Side-chain changes in a minibinder against a RICIN domain-containing protein

The starting design is a 63-residue minibinder that lays its strands against a mostly loop-built surface of a RICIN domain-containing protein from Nonomuraea. All structures and effects on binding here are computed, not measured.

Target sequence: MAETTRSFTRGAGAIAGALLAVSAVTPPAAVAAAAAAVALPQPGSDDRGDFYSIVAEHSDLAITAQTHGPRPLGMVQAPMGGRTTQQWRVVRWGHAWVLVNRHSGLCAAIPREPHARLVQDVCGRYGRVNPRALWHADRPGVLSGRPVMWRSAFNKECIDVFGRSHDHYTIVQHHRCHRDENQVFRLVPVTGS

Starting design: MKRIDFTFKVIQNGKIKSFPVVVFKFKGEVDYYIENYDELTKEHKKEFEKIYKKIKKYALKLK

A model of the two together, with the target as the first chain:
């Protein structure tokens, strides 16, 4: 809970904001690290219109969070239908991104136990980002809708729709990067968010 | 991966509502996805869970 020119904000009241949001004057590196270490990913300076559907190029289906089932919950591709389970805040974190599900508040992440499914997990704790939730886009322009692969900063694998399937509700996994269209996704803005 | 697709149908407010369901076995584990689960009433969620338990037992026996 803290604020700076990059803003630690509202809800900051919950843990008061022991940043170091004492922020009259701060060393740039320490401030950046502290701001980046807030328990939740910090959205950019503009939160309106920051939700996106993440749409697979091969199938035109949206990454959709599971809301029930065995934990940790995963995600599937499904037709776009305006549901918050298909809406993601895409937040820059240094040279990487976190993908925060609007419905669950959890991030797309490499699972803590070894298995191939991509899972929903906490985005961060105690001011530190979850390293399993950090993704590199393989080219610039992702927020403008340019199709990209999302490569994990943790294990170097890519977000992948299993089996190149066009079927609705096919699971989303992490898999060796190969650049086929089932690993290529574009962001489609959610209007009115 | 093996999957079983079906539609869970209920009557809510005098209308038939259909909920697509996929039960899948992936790497030895059985899981499911059901579209719009939160729109089910509490009683229909219980009914779905009974059906899923039966389908899960079948799915665990696949290969």
């Amino acid at each position: 809970m803290a604020e700076t020119t990059r803003s630690f904000t509202r809800g900051a009241g919950a843990i008061a904001g022991a940043l170091l949001a004492v922020s009259a004057v701060t060393p740039p590196a320490a401030v950046a690290a502290a701001a980046a270490a807030v328990a939740l990913p910090q959205p950019g300076s503009d939160d309106r219109g920051d939700f996106y559907s993440i749409v697979a190029e091969h199938s035109d289906l949206a990454i959709t969070a599971q809301t029930h089932g065995p934990r940790p919950l995963g995600m599937v591709q499904a037709p776009m239908g305006g549901r918050t389970t298909q809406q993601w805040r895409v937040v820059r974190w240094g040279h990487a991104w976190v993908l925060v599900n609007r419905h669950s508040g959890l991030c797309a992440a490499i699972p803590r136990e070894p298995h191939a499914r991509l899972v929903q997990d906490v985005c961060g704790r105690y001011g530190r980002v979850n390293p399993r939730a950090l993704w590199h886009a393989d080219r610039p322009g992702v927020l403008s809708g340019r199709p990209v692969m999302w490569r994990s900063a943790f294990n170097k694998e890519c977000i992948d729709v299993f089996g190149r399937s066009h079927d609705h509700y096919t699971i989303v996994q992490h898999h060796r990067c190969h650049r086929d269209e089932n690993q290529v996704f574009r962001l489609v803005p959610v209007t009115g968010s | 991966m093996k999957r079983i697709d079906f539609t869970f149908k209920v009557i809510q407010n005098g209308k038939i509502k259909s909920f697509p369901v996929v039960v899948f076995k992936f790497k030895g584990e059985v899981d499911y996805y059901i579209e719009n689960y939160d729109e089910l009433t509490k009683e229909h969620k219980k009914e779905f869970e009974k059906i899923y338990k039966k389908i899960k037992k079948y799915a665990l026996k696949l290969k």

The binder's M1 rests on target F162 and I171, and R3, in the first strand, hydrogen-bonds to the backbone of target H168. In the second strand, P20 and V22 lie against target Y169, F24 against I171, and F26 against A116, R117, F162 and I171.

In the third strand, D31 touches target P70 and forms a salt bridge with R117. Binder Y32 covers target H68 and G69 and makes a backbone hydrogen bond to Q66, while Y33 meets T64, Q66, V76 and Y169. In the following loop, binder E35 pairs with target R83 and touches Y169, and binder Y37 leans on H68.

Each variant is made from the parent, meaning the best design so far, and compared with it. Mutations always refer to the binder.

1. With R3K, the binder is predicted to bind more weakly than the parent. The arginine hydrogen-bonds to the backbone of target H168, whereas the lysine variant has no reliable pose. Lysine keeps the positive charge, so the reach or hydrogen-bonding geometry of arginine's guanidinium group may be what matters.

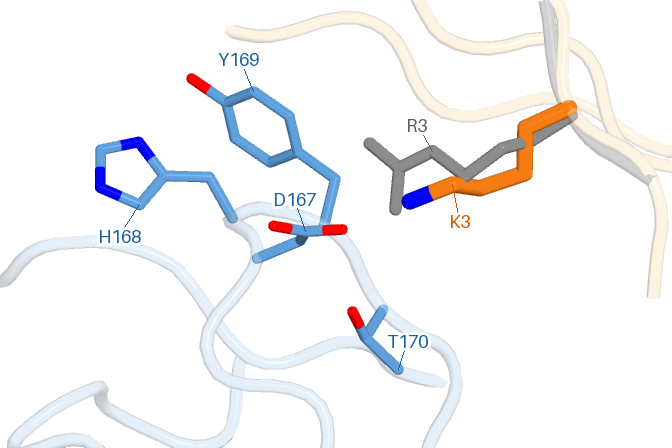
R3K in the parent's pose near target D167, H168, Y169 and T170, with the old side chain gray, the new one orange and the target blue. In every panel, a dashed line is a polar contact in that particular model; the discussion ignores those that don't recur across predictions.

2. Swapping in F26W/E35G is expected to leave a weaker binder. The variant cannot be placed with confidence. Tryptophan might crowd the space among target A116, R117, F162 and I171, and glycine cannot keep the salt bridge to R83, but either mutation could be responsible.

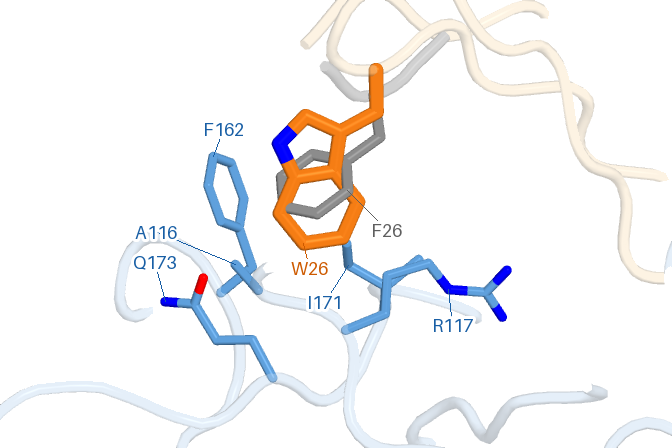
F26W laid onto the parent's pose, with target A116, R117, F162, I171 and Q173.

3. Versus the parent, Y32T/E35Y is predicted to be by far the weaker binder. No dependable pose emerges. Threonine lacks the ring that covers target H68 and G69, and tyrosine at position 35 lacks the charge that pairs with R83. The two effects cannot be separated.

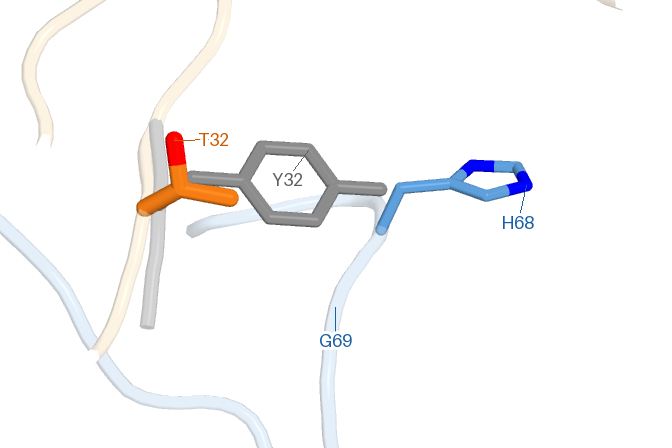
Y32T laid onto the parent's pose, with target H68 and G69.

4. R3L is, by prediction, a much worse binder. Leucine's side chain has no donor to replace the arginine's hydrogen bond to the backbone of target H168. That is a plausible cause, although the variant's placement is too uncertain to show it.

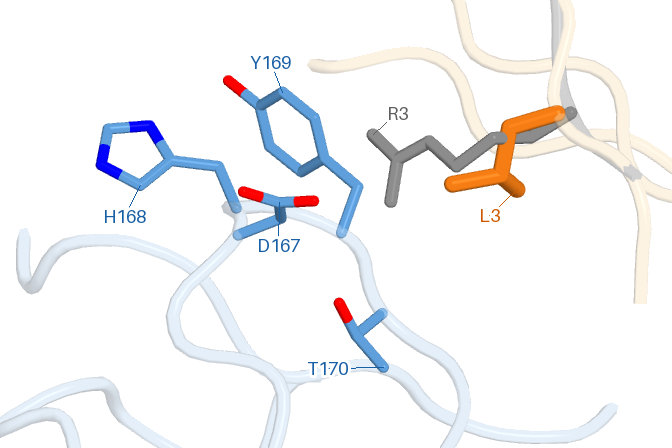
R3L laid onto the parent's pose, with target D167, H168, Y169 and T170.

5. The computed affinity of P20F/Y32K sinks below the parent's. A bulky ring replaces the compact proline against target Y169, and a flexible, charged chain replaces the tyrosine over H68 and G69. The pose is unresolved, and neither mutation can be singled out.

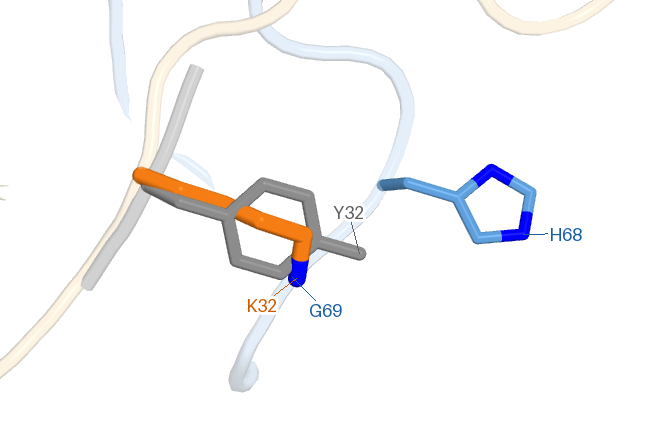
Y32K laid onto the parent's pose, with target H68 and G69.

6. With Y37S, the binder is predicted to bind about as strongly as the parent. This loop position trades packing on target H68 for a hydrogen bond to T67. As the binder shifts, its K27 meets target A116, N36 bonds to R83 and K45 reaches H68, while Y33 leaves T64. Gains and losses seem to balance, and the parent is kept.

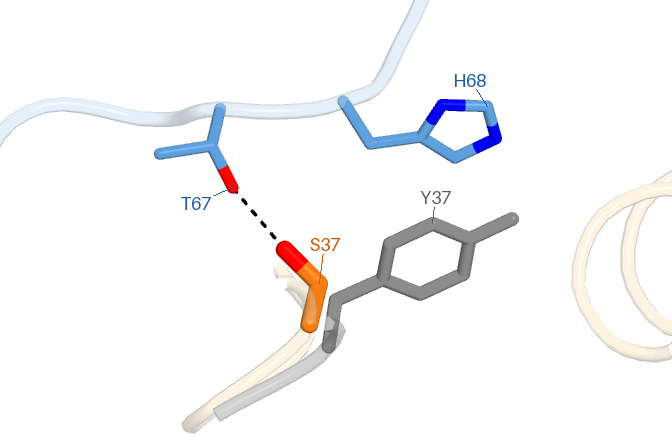
Y37S with target T67 and H68.

7. Swapping in F26N/Y33V is expected to leave a far weaker binder. Both mutations remove rings, one facing target F162 and I171, the other facing Q66, V76 and Y169. Smaller side chains would probably leave these surfaces poorly covered, but there is no trustworthy pose, nor any way to divide the blame.

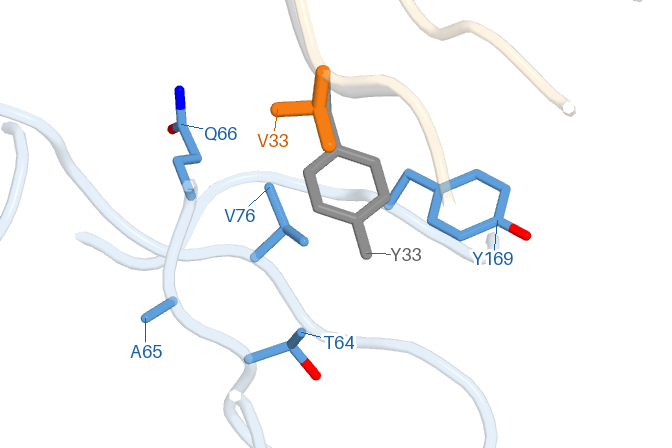
Y33V laid onto the parent's pose, with target T64, A65, Q66, V76 and Y169.

8. Versus the parent, R3Q is predicted to be much the weaker binder. It too fails to settle into a credible pose. Glutamine can donate hydrogen bonds but is shorter than arginine and uncharged, so polarity alone appears insufficient beside target H168.

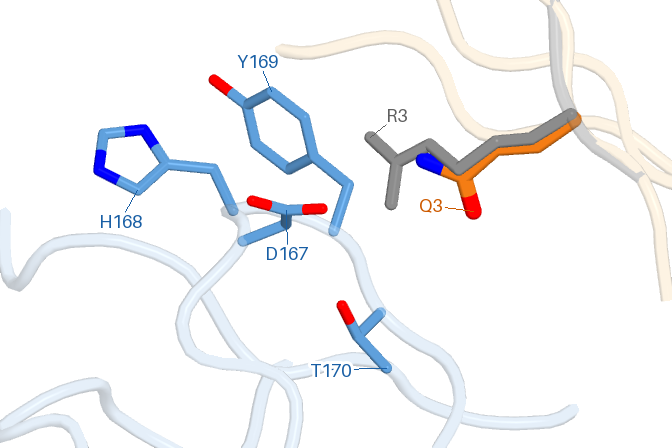
R3Q laid onto the parent's pose, with target D167, H168, Y169 and T170.

9. K27R is probably a neutral change for predicted binding. The lysine, in the loop after the second strand, only grazes target A116, and arginine packs against it in a shifted pose. That added contact apparently counts for little, and the parent stays.

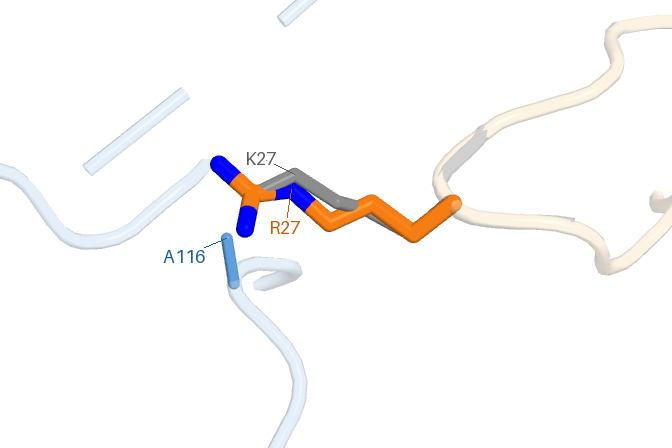
K27R beside target A116, with the parent laid onto the variant's pose.

10. The computed affinity of K27Q rises above the parent's. Where lysine just brushes target A116, glutamine lies against H115 and A116 and hydrogen-bonds to H115 and the backbone of A116. The binder shifts, and its Y33 loses target T64. A shorter, neutral amide, able to donate and accept hydrogen bonds, seems to suit this loop better than lysine or arginine. K27Q is carried forward.

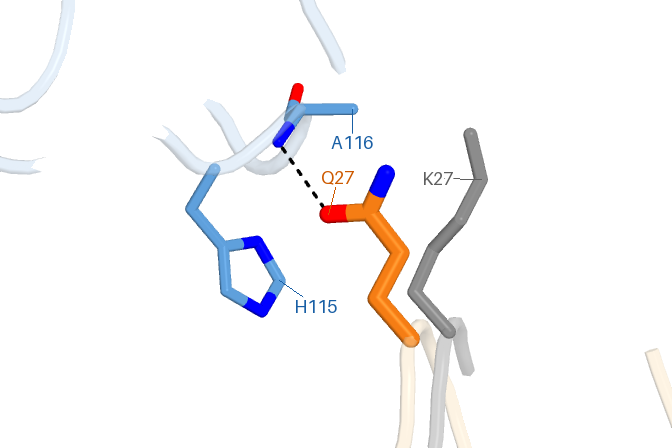
K27Q beside target H115 and A116, with the parent laid onto the variant's pose.

11. With E29K/I34V, the binder is predicted to bind more strongly than the parent. In the third strand, E29 hardly reaches target H115, whereas lysine packs against it. The backbone hydrogen bond from I34 to target H68 disappears, leaving valine without a steady contact. In the shifted pose, binder F26 gains a backbone hydrogen bond to H115, Y32 meets P70 and Y33 recovers T64, though Q27 gives up a hydrogen bond to H115. The benefit may come from this reseating, and neither mutation can be credited alone. Both join K27Q in the new parent.

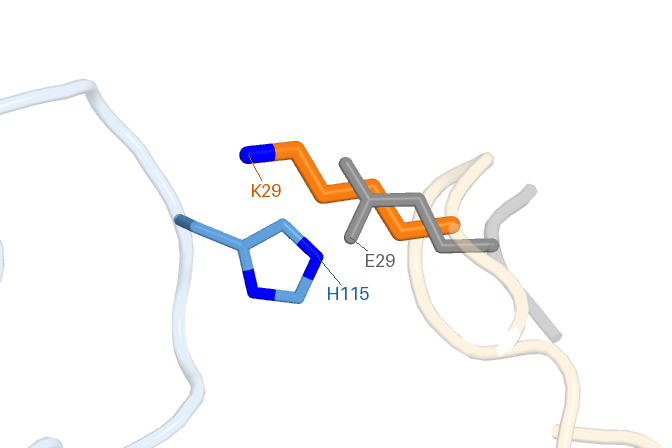
E29K with target H115.

12. Swapping in V22A is expected to leave an about equally good binder. Alanine still touches target Y169, so valine's extra bulk seems unnecessary. The pose moves: binder V34 packs on H68 and bonds to it through the backbone, and R3 gains Y169 but loses a hydrogen bond that it makes to T170 in the parent. V22 is retained.

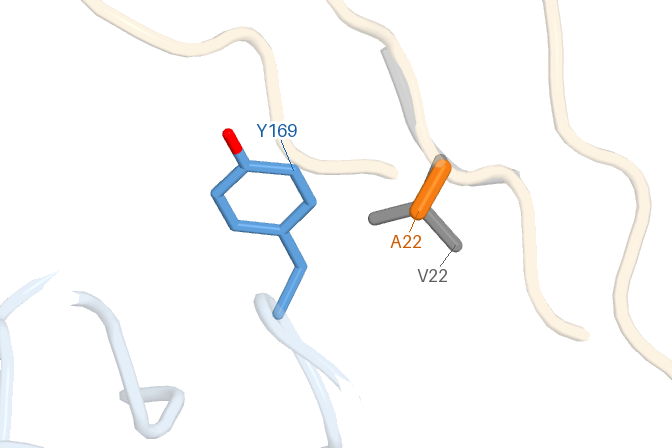
V22A with target Y169.

13. Versus the parent, D38E is predicted to bind about equally well. The loop aspartate skims target T67 and H103, while the longer glutamate packs against T67 and hydrogen-bonds to it. Binder Y33 and V34 also pick up H68 as the pose shifts. These extra contacts bring no clear gain, for reasons the structure does not reveal, and D38 stays.

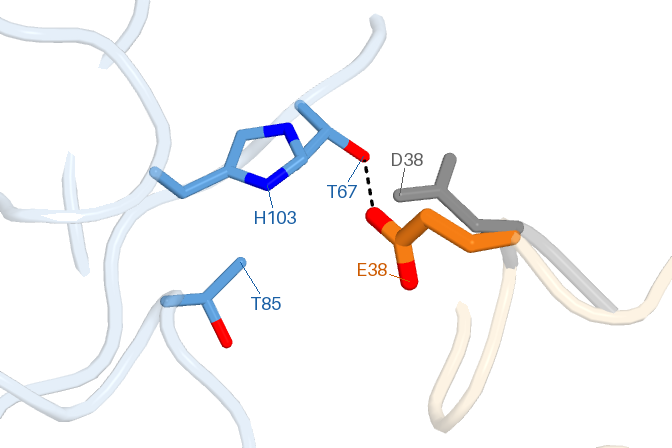
D38E near target T67, T85 and H103, with the parent laid onto the variant's pose.

14. R3D is, by prediction, a worse binder. The parent's arginine hydrogen-bonds to target T170 and the backbone of H168, but aspartate makes no lasting contact, and the binder shifts. The short acid presumably cannot replace those bonds, and its charge may be unwelcome near target D167.

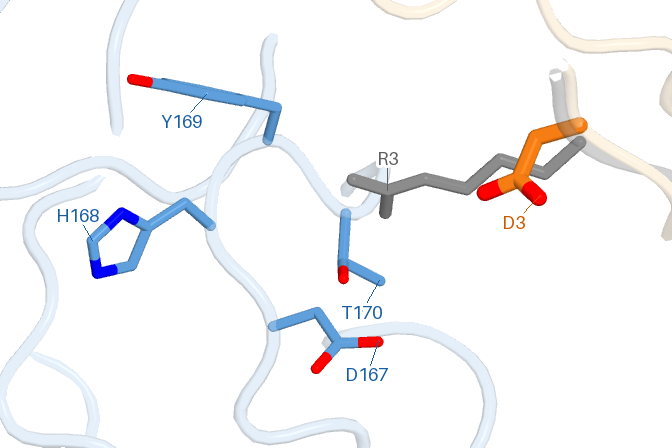
R3D with target D167, H168, Y169 and T170.

15. The computed affinity of F26H falls below the parent's. In the parent, phenylalanine packs among target H115, A116, R117, F162, I171 and Q173. Histidine keeps the backbone hydrogen bond to H115 and adds a hydrogen bond to Q173, but loses A116 and R117 as the pose shifts. The smaller, more polar ring probably fills this site less well.

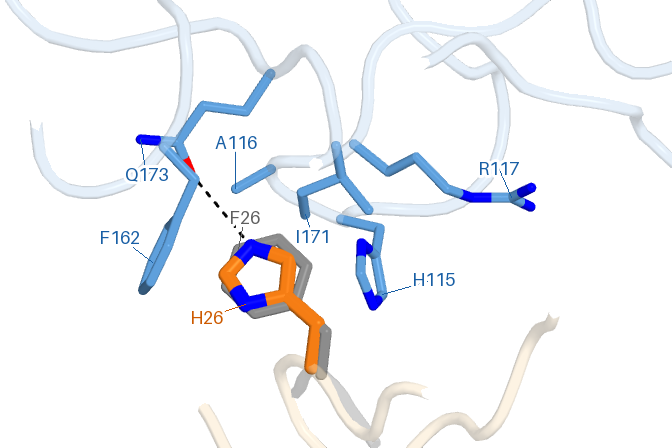
F26H with target H115, A116, R117, F162, I171 and Q173.

16. With Y37L, the binder is predicted to bind about as strongly as the parent. In this parent, tyrosine both packs on target H68 and hydrogen-bonds to it, and leucine keeps only the packing. After a shift, binder D38 bonds to H68, F24 trades R117 for V76 and Y169, R3 loses T170 and P20 leaves Y169. As with serine, the interface seems able to adjust to losing this ring. The parent is unchanged.

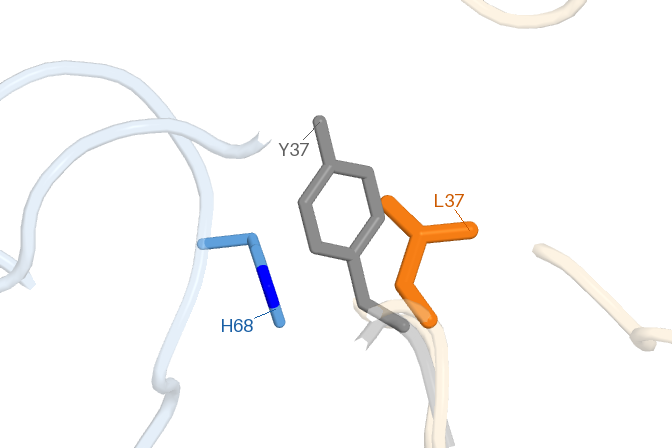
Y37L beside target H68, with the parent laid onto the variant's pose.

17. Swapping in R3K/N36D is expected to leave a weaker binder. In a shifted pose, lysine forms a salt bridge with target D167 instead of bonding to T170 and the backbone of H168. At loop position 36, a hydrogen bond to target R83 becomes a salt bridge. Since R3K alone hurts the starting design, losing arginine is the likelier cause, although N36D is never tested alone.

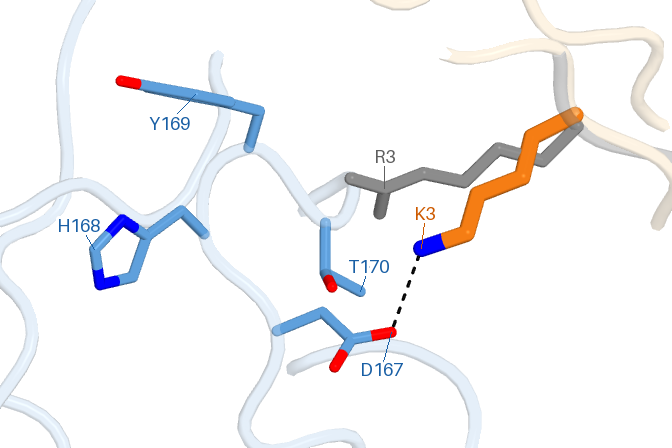
R3K with target D167, H168, Y169 and T170.

18. Versus the parent, F26Y is predicted to be an about equally good binder. Tyrosine keeps the backbone hydrogen bond to target H115 and the packing on H115, A116, R117, F162 and I171, and now hydrogen-bonds to Q173. Binder Y33 and V34 also gain H68. Histidine bonds to Q173 too, so the fuller packing of a six-membered ring is probably what lets tyrosine match the parent. F26 is retained.

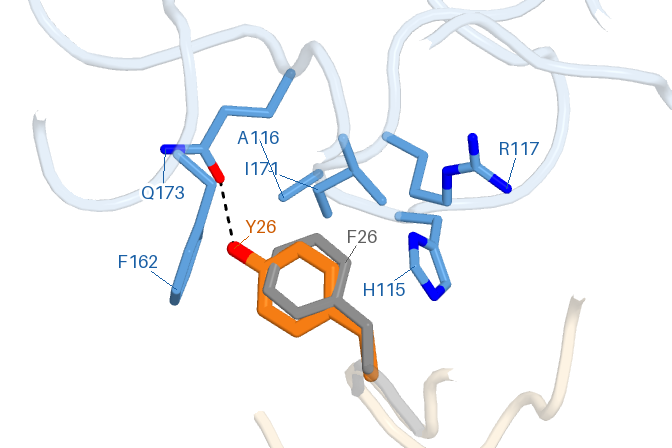
F26Y with target H115, A116, R117, F162, I171 and Q173.

The best design overall is K27Q/E29K/I34V, from variant 11. It is predicted to bind far better than the starting design, and its interface is modelled with confidence.

Final design: MKRIDFTFKVIQNGKIKSFPVVVFKFQGKVDYYVENYDELTKEHKKEFEKIYKKIKKYALKLK

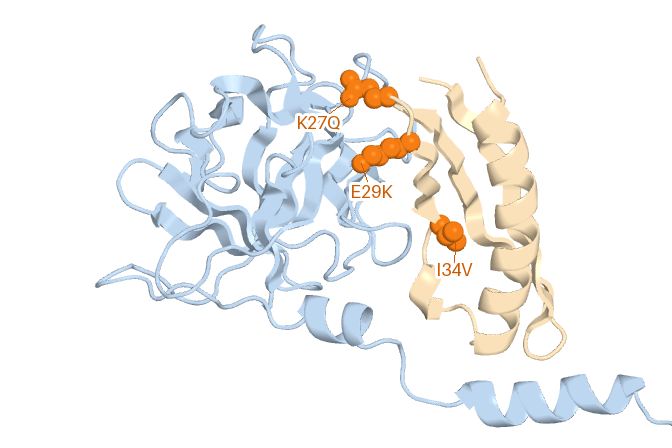
The final complex, with the target pale blue, the binder pale orange and the side chains that differ from the start as orange spheres.

For this target, the predictions favor arginine at binder position 3, bonding to T170 and the backbone of H168, and phenylalanine or tyrosine at position 26, filling the site between A116, R117, F162 and I171. They also favor close contact with target H115 and A116, through glutamine at binder position 27. Lysine at 29 and valine at 34 are supported only as a pair.

Binder Y32 and Y33, over target H68 and Y169 respectively, and E35, paired with R83, look worth keeping, although they are altered only in double mutants. Binder D31 holds its salt bridge to target R117 but is untested. Positions 22, 37 and 38 tolerate the substitutions tried.

The predictions argue against replacing R3, even with lysine, against histidine at position 26, and against removing the rings at 26 and 33 together. They also caution against choosing a mutation just because it adds a hydrogen bond or salt bridge, particularly when it gives up existing packing or a bond to the target's backbone.